Researcher: The target is a NIPSNAP family protein from Micrococcales, possibly just one domain of it: MITCVVHYTIDPTELDAFEKFAREWIRLVTKHGGTHHGYFLPAEGASDQAEALFSFESLAAYEAYRERFGVDPEFIEADLIRDRSGCVIRYDRTFMRPLMQ

The starting nanobody, numbered sequentially along its chain, is: QVQLVESGGGLVQAGGSLRLSCAASGFTFPIESMGWYRQAPGKEREFVAAIKWSDGSAYYADSVKGRFTISRDNAKNTVYLQMNSLKPEDTAVYYCAVFVYDESDRLSFKRYWGQGTQVTVSS

The predicted pose of the binder on its target:
């Protein structure tokens, strides 16, 4: 089991677009064999930081999921929400070993 | 610098055909996929077709299935879109896109856009 942790810097004026993108991405991760642990949006403190966590059985399973991004219409439409609005300024991701109860 | 050169757009009567081409250059990392998108006046850009570079698998939006065919020439880094049985609702600027593996992160890739080519279908 491997967890992808995504750290977003977002445009606070485009938070509605970011939420729409995030809702679609949660559904798509789940549909394609992942477990999505949620998006975490600004509440108090920095207005431009967000997090997302989701897991796959392995990095190989993550690679299979990633290969859909350029060709699968649902992934493409979800990514276009981000592209058209500019809601994500930058992101990085780290793969971590989960320690769960 | 990544460059995409589209060609083949123009004016055609309904029921007619056009063939779009897009050549990609200016990168050293492998292409993951290439595709076509379109944007009609006053509408958002939408997906039309994509082709996976490794095996040539093709994917289409429902609105163009059976009428459009995407193909590739690996040696020329070029993607084609054969558009048949064109309808006035196909009128749009057609954009080429390429997904290229990211130098800094082999588990991701970047998408680059062409400038677009106008397709106008008259009734």
């Amino acid at each position: 089991m491997i967890t992808c942790v995504v750290h977003y810097t977002i445009d606070p004026t485009e938070l509605d677009a970011f939420e729409k993108f995030a809702r679609e991405w949660i559904r798509l991760v789940t549909k394609h064999g992942g477990t999505h642990h949620g998006y975490f949006l600004p509440a108090e403190g920095a207005s431009d930081q967000a997090e997302a966590l989701f897991s796959f059985e392995s990095l190989a399973a993550y690679e299979a999921y990633r290969e859909r991004f350029g060709v699968d219409p649902e992934f493409i439409e979800a990514d276009l929400i981000r592209d058209r609005s500019g809601c994500v300024i930058r992101y990085d991701r780290t793969f971590m070993r989960p320690l769960m109860q | 610098q990544v460059q995409l050169v589209e060609s083949g757009g123009g004016l055609v009567q309904a029921g007619g055909s056009l063939r779009l081409s897009c050549a990609a250059s200016g990168f050293t990392f492998p292409i993951e996929s290439m595709g076509w998108y379109r944007q009609a006046p006053g509408k958002e850009r939408e997906f039309v077709a994509a082709i996976k570079w490794s095996d040539g698998s093709a994917y289409y939006a429902d609105s163009v299935k059976g009428r459009f065919t995407i193909s590739r020439d690996n040696a020329k880094n070029t993607v084609y879109l054969q558009m048949n049985s064109l309808k006035p609702e196909d009128t749009a600027v057609y954009y080429c896109a390429v997904f290229v593996y990211d130098e800094s992160d082999r588990l991701s890739f970047k998408r680059y856009w062409g400038q677009g080519t106008q397709v106008t279908v008259s009734s």

Modeller: All structures and binding effects here are computed, not measured.

Researcher: Would you expect Y59K with S108R to loosen the nanobody's hold on the target?

Modeller: Yes, the predicted hold loosens, so the start remains the baseline. The binder's Y59, in CDR2, rests against target V71, while S108, in CDR3, grazes target R66 and R93. The variant has no reliable pose. Lysine may cover valine poorly, or the new arginine may be repelled by the target's arginines.

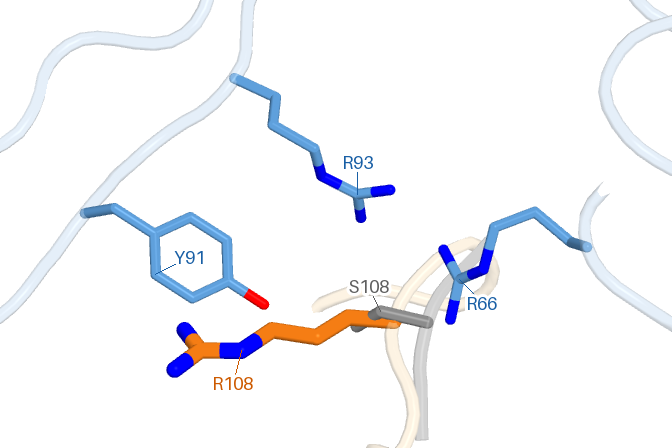
S108R near target R66, Y91 and R93, with the old side chain gray, the new one orange and target residues blue. Dashes in these pictures mark polar contacts in a single prediction; some don't hold up in repeat predictions, and the text doesn't count them.

Researcher: Does E32Y with F99K give the target a stronger partner than the baseline?

Modeller: No, a far weaker one in the prediction. Binder E32, in CDR1, only brushes target E67 and G70, whereas F99, in CDR3, lies against G70. Glycine leaves backbone exposed for a flat ring to cover, and lysine probably does that badly. With both changed and no trustworthy pose, the cause stays uncertain.

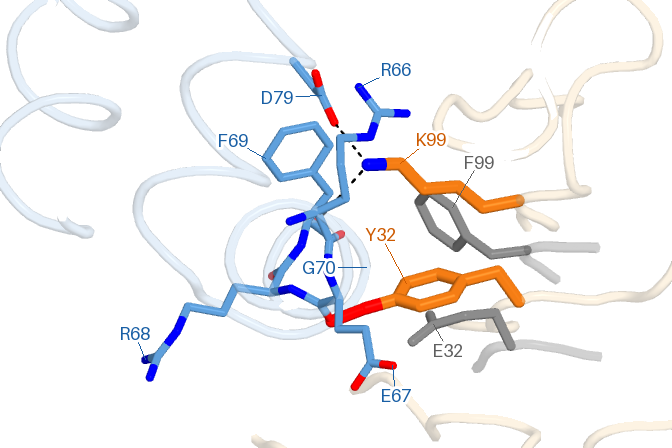
E32Y and F99K near target E67, F69 and G70.

Researcher: Can A50E with D105R be regarded as beneficial?

Modeller: No, it is predicted to be very detrimental, and no dependable pose emerges. Binder A50, in CDR2, touches target V71, and D105, in CDR3, forms a salt bridge with target R93. The substitutions could bury a charge against valine and turn that attraction into repulsion.

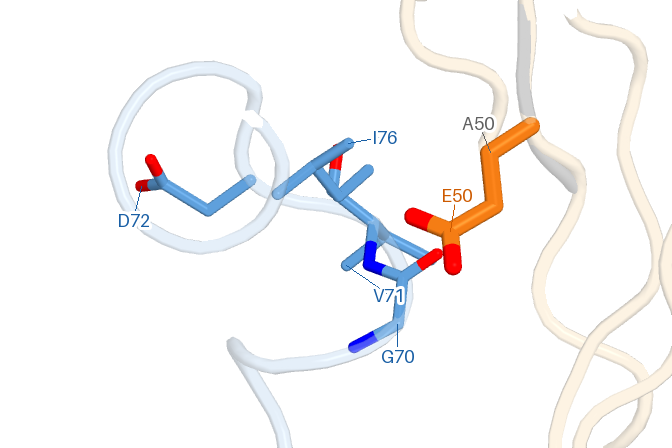
A50E laid onto the earlier design's pose, near target G70, V71 and I76.

Researcher: What is the verdict on L107P with F109K: tighter, looser or the same?

Modeller: Looser, as modelled, with no clear pose. In CDR3, L107 nestles against target Y62, E63 and F95 and makes backbone hydrogen bonds to R66 and R93. Binder F109 leans on target R66 and F69. Proline lacks a backbone NH, and lysine replaces a ring with a positive charge beside arginine, so either could contribute.

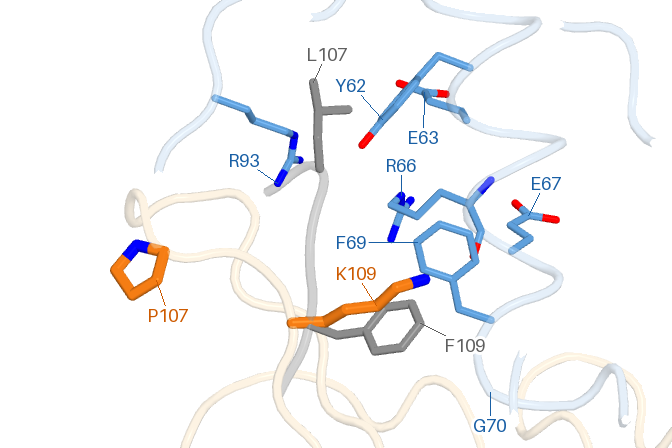
L107P and F109K laid onto the earlier design's pose, near target Y62, R66, F69 and R93.

Researcher: Should E32R with F99Y loosen the hold?

Modeller: No, the computed hold is about unchanged, and neither is kept. Binder R32 gains a salt bridge and a backbone contact with target E67. Binder Y99 still covers target G70 and adds a hydrogen bond to D79. Losses may offset these gains: the binder's A50 leaves V71, K52 loses its hydrogen bond to E67's backbone, and R111 loses its salt bridge with D79.

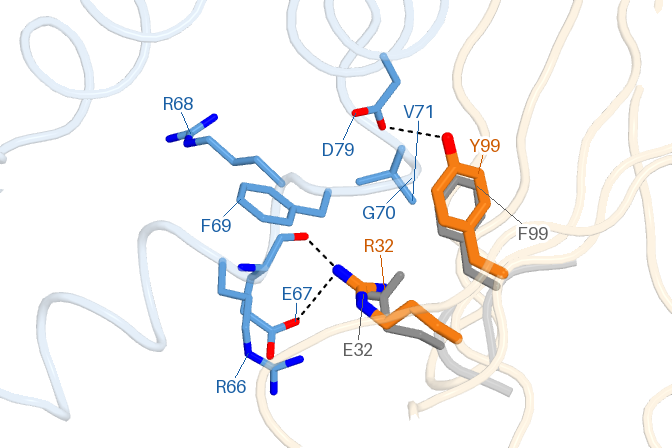
E32R and F99Y near target E67, G70 and D79.

Researcher: Does A50F with R111Y make a stronger partner?

Modeller: No, a much weaker one is predicted, without a credible pose. Binder R111, in CDR3, pairs with target D79 and D83, and tyrosine cannot match that charge. Phenylalanine may also be too bulky where alanine meets target V71.

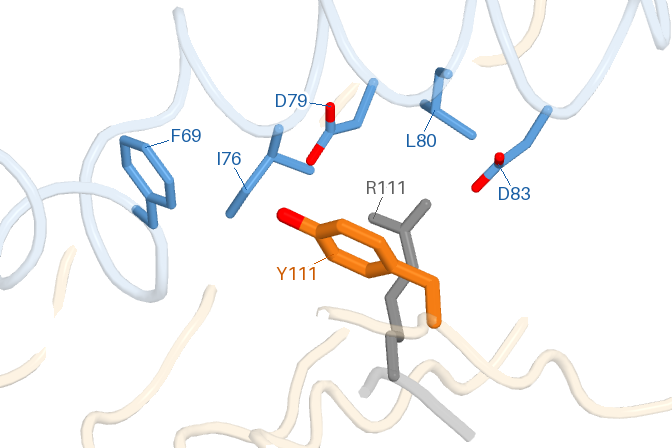
R111Y near target I76, D79 and D83.

Researcher: Is A50H with F99T beneficial for engaging the target?

Modeller: No, it is strongly detrimental in the model, and the pose is unresolved. Histidine enlarges the side chain facing target V71, while threonine removes the ring over target G70. Every larger residue at binder position 50 has fared badly, which suggests limited room, although each came with a second substitution.

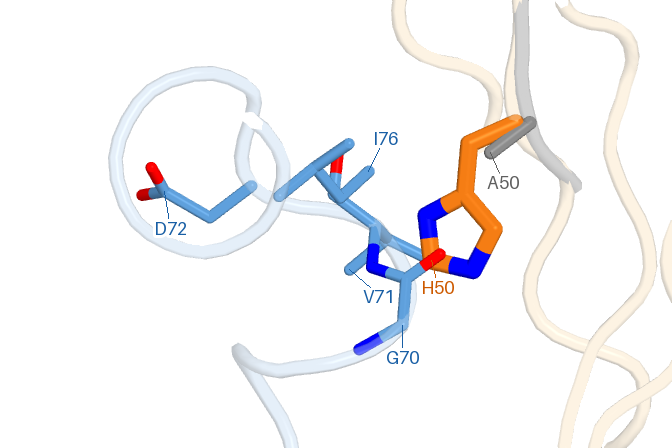
A50H laid onto the earlier design's pose, near target G70, V71 and D72.

Researcher: Give a verdict on Y59F with L107I.

Modeller: About the same predicted binding, so the baseline stands. Binder F59 still meets target V71, suggesting the hydroxyl is dispensable. Binder I107 keeps target F95 and the backbone bond to R93, and now leans on R93 instead of Y62 and E63. Its bond to R66 goes, as does binder D105's salt bridge, at little apparent net cost.

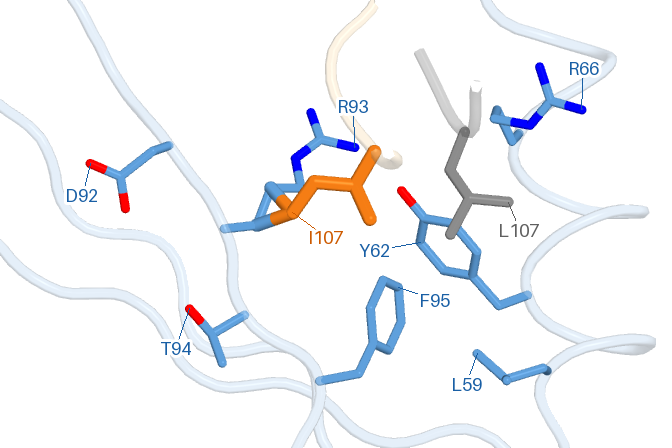
L107I near target Y62, R66, R93 and F95.

Researcher: Would you expect S108P to loosen the hold?

Modeller: No, it tightens the predicted hold and becomes the baseline. Where serine hardly reached the target, proline sits against Y91, on a target strand, and the pose shifts. Binder E32 gains a salt bridge with target R66, though it also nears the like-charged E67, and binder F99 reaches F69. Binder L107 moves to target R90 and Y91, and D105 lets go of R93. Proline plausibly stiffens CDR3 in a shape that suits the strand.

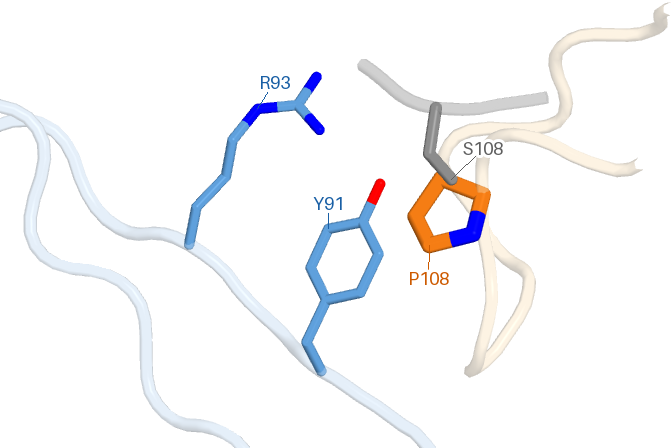
S108P near target Y91 and R93, with the old binder laid onto the new pose.

Researcher: Does L107P with F109H give a stronger partner than this baseline?

Modeller: No, a roughly equivalent one by prediction, and it is not adopted. Binder P107 keeps target Y91 but loses R90, while H109 keeps F69 but loses R66 and a backbone bond to R82. Compensation may come from binder E103 pairing with target R93, and binder R106 escaping the like charge of R90.

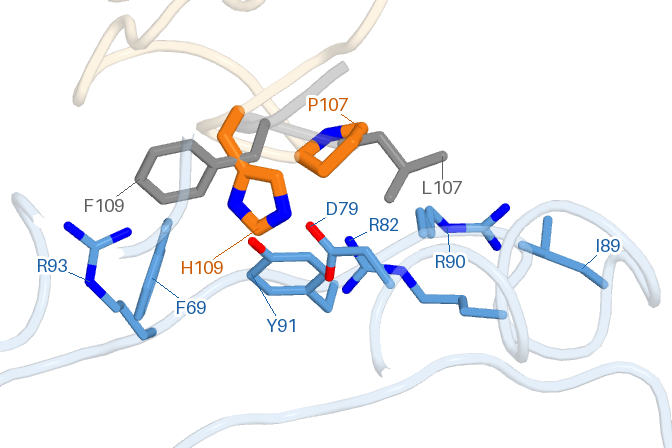
L107P and F109H near target F69, R82, R90 and Y91.

Researcher: Can D105Y be considered beneficial?

Modeller: No, it is computed to be detrimental. Binder D105 now has no lasting contact, whereas tyrosine touches target E63 and F95 and hydrogen bonds to E63 and, through its backbone, R93. But binder R106 loses its contact with target R90 and its backbone pairing with Y91. The new contacts seem to draw the loop out of a better arrangement.

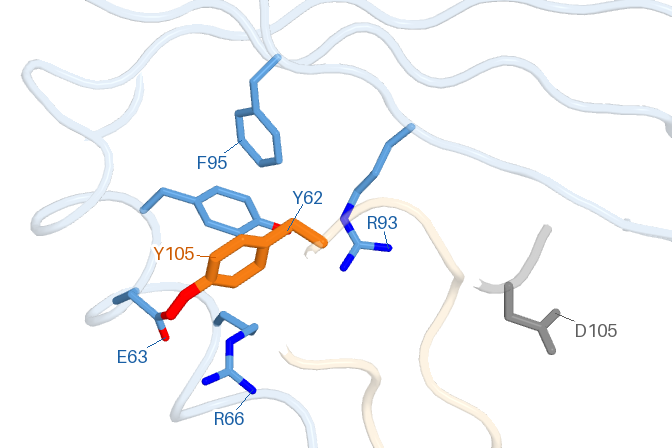
D105Y near target E63, R93 and F95, with the old binder laid onto the new pose.

Researcher: And K52R with L107F: tighter, looser or the same?

Modeller: Far tighter in the prediction, and both join the baseline. In CDR2, R52 keeps target V71 and trades lysine's salt bridge with E67 for a hydrogen bond to that residue's backbone. Binder F107 spreads across target R82, V88, I89 and Y91, where leucine reached R90 and Y91. The ring may fill this largely nonpolar patch better, and binder E32 also clears the charge of target E67, but the credit cannot be divided between the substitutions.

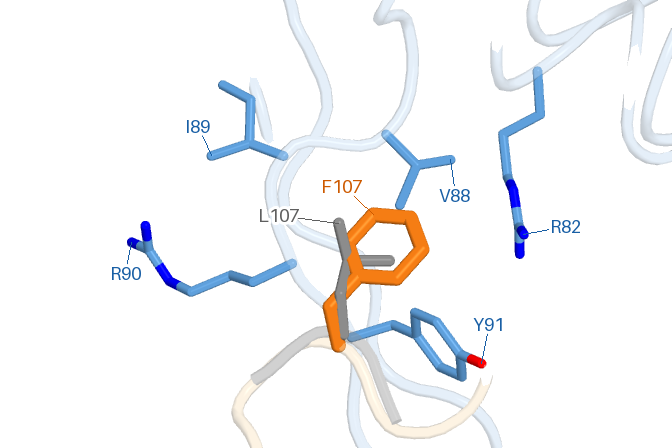
L107F near target R82, V88, I89 and Y91.

Researcher: Would E32D loosen the hold?

Modeller: Yes, the modelled hold loosens greatly, although the salt bridge with target R66 survives. Binder R106 loses target R90 and its pairing with Y91, F107 leaves R82, and binder R111 approaches R82's like charge. Perhaps the shorter acid keeps its bridge only by pulling the binder out of position.

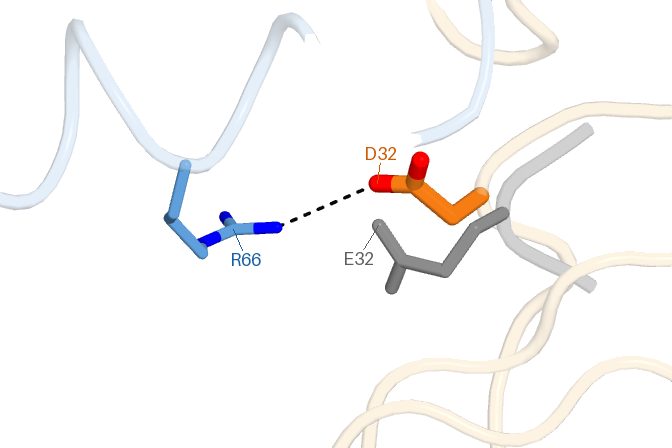
E32D beside target R66.

Researcher: Does F109L offer the target a stronger partner?

Modeller: No, a far weaker one is expected. Leucine keeps target F69 but loses phenylalanine's contact with R66 and backbone bond to Y91. Binder F99 also leaves F69, and a regained hydrogen bond from framework W113 to target D83 does not make up for it. With histidine tolerated in an earlier pair, a flat ring may be what matters.

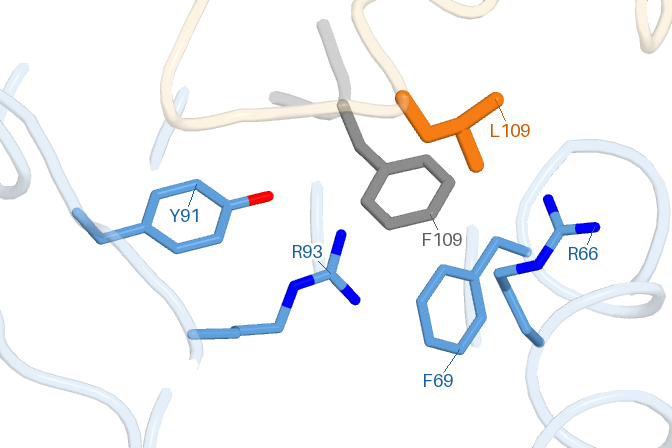
F109L near target R66, F69 and Y91.

Researcher: Is P108S with R111Y beneficial?

Modeller: No, the prediction is detrimental. Binder S108 still touches target Y91, and Y111 replaces the salt bridge to target D79 with a hydrogen bond and packing. The backbone pairing of binder R106 slides from target Y91 to R93. That slip fits the idea that proline sets the loop's alignment, though the lost charge may also count.

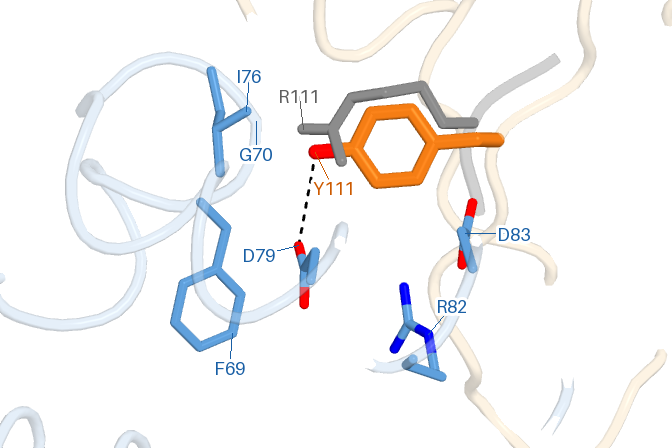
R111Y near target D79, R82 and D83.

Researcher: What is the verdict on F99Y with R106Q?

Modeller: Much looser, as computed. Binder Y99 keeps target F69 and G70. In CDR3, glutamine removes a positive charge beside target R90, but also gives up arginine's packing there and the backbone pairing with Y91. Binder F107 slips off target R82 and V88, and F109 loses its bond to Y91. Tyrosine was tolerated in an earlier pair, so I suspect R106Q, though it is not isolated.

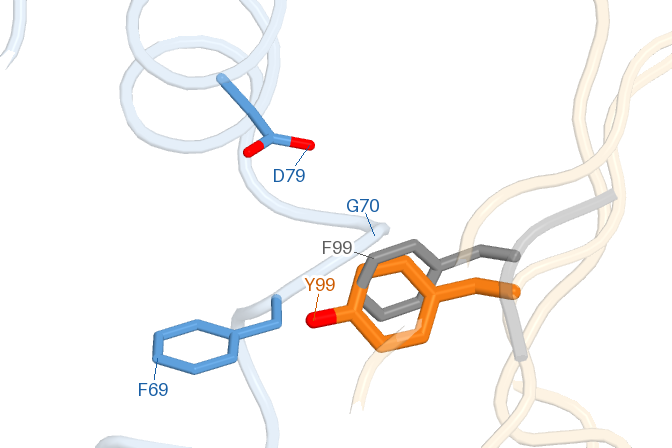
F99Y near target F69, G70 and D79.

Researcher: Would you expect F99V to loosen the hold?

Modeller: Yes, sharply, according to the model. Phenylalanine covers target F69 and G70, while valine makes no stable contact. Binder F109 shifts to G70 and leaves R66, and R52 loses its bond to target E67. Valine is probably too short, so being hydrophobic appears not to be enough.

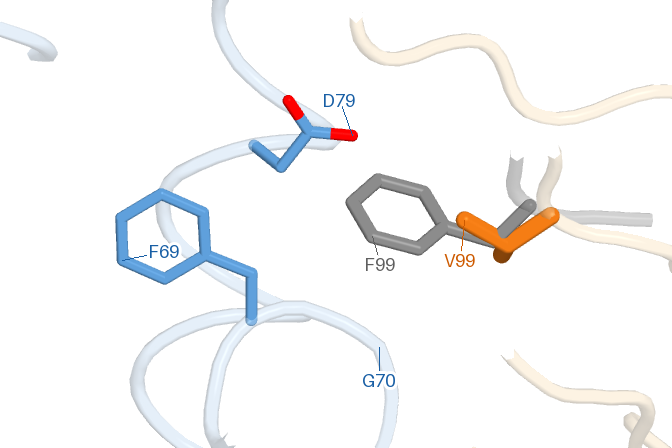
F99V near target F69, G70 and D79.

Researcher: Does I51A make a stronger partner?

Modeller: No, an about equivalent one is predicted, so the baseline stays. This CDR2 position only skims target V71 with either side chain, which probably explains the tolerance. Binder R111 gains a contact with target I76, to no evident benefit.

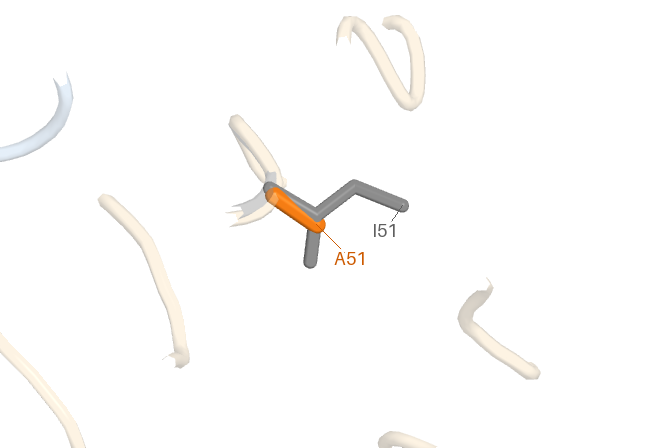
I51A, with no target residue close enough to be drawn.

Researcher: Can Y59M with P108L be regarded as beneficial?

Modeller: No, it is predicted to be highly detrimental. Binder M59 keeps target V71 and adds P73, while L108 keeps Y91 and adds R93. Yet binder R106 again loses target R90 and its pairing with Y91, and F107 leaves R82. Losing proline's constraint may outweigh the extra packing, though methionine could share the blame.

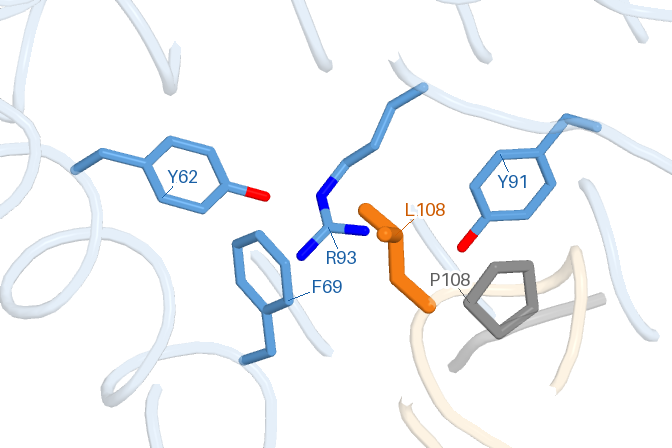
P108L near target F69, Y91 and R93.

Researcher: Which design is best overall?

Modeller: The one from round 12, carrying K52R, L107F and S108P. It has a confidently modelled interface and far better predicted binding than the start: QVQLVESGGGLVQAGGSLRLSCAASGFTFPIESMGWYRQAPGKEREFVAAIRWSDGSAYYADSVKGRFTISRDNAKNTVYLQMNSLKPEDTAVYYCAVFVYDESDRFPFKRYWGQGTQVTVSS

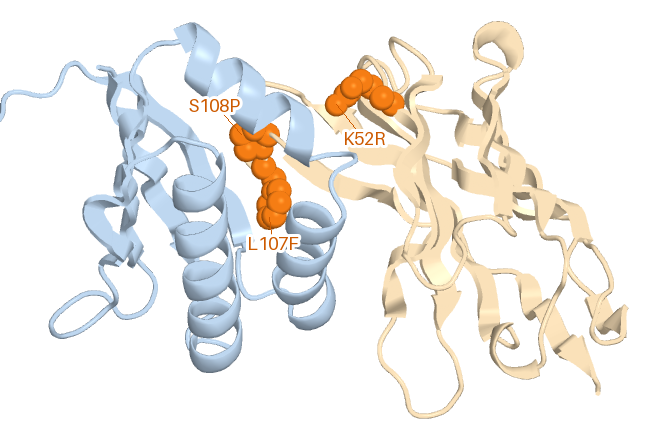
The whole final complex, with the target pale blue, the binder pale orange and the side chains that differ from the start as orange spheres.

Researcher: What does this target want from a binder?

Modeller: The predictions favor a CDR3 aligned along the target strand at Y91, with backbone bonds from binder R106 and F109 and proline at 108. They favor aromatic rings at binder 99 over target F69 and G70, and at 109 against R66 and F69. Phenylalanine at 107, over target R82, V88, I89 and Y91, is favored together with arginine at 52, which reaches E67's backbone.

Around target V71, they point to a small residue at binder 50 and a ring at 59. In the final pose, glutamate at binder 32 pairs with target R66, and arginine at 111 with D79. Framework Y37, F47 and W113 cover the target helix from P73 to L80, and binder E44 pairs with R84, though none of these was varied.

The predictions argue against shortening binder E32, replacing the ring at 99 or 109 with an aliphatic side chain and, less certainly, enlarging A50. They also disfavor adding CDR3 contacts at the expense of the backbone pairing with target Y91.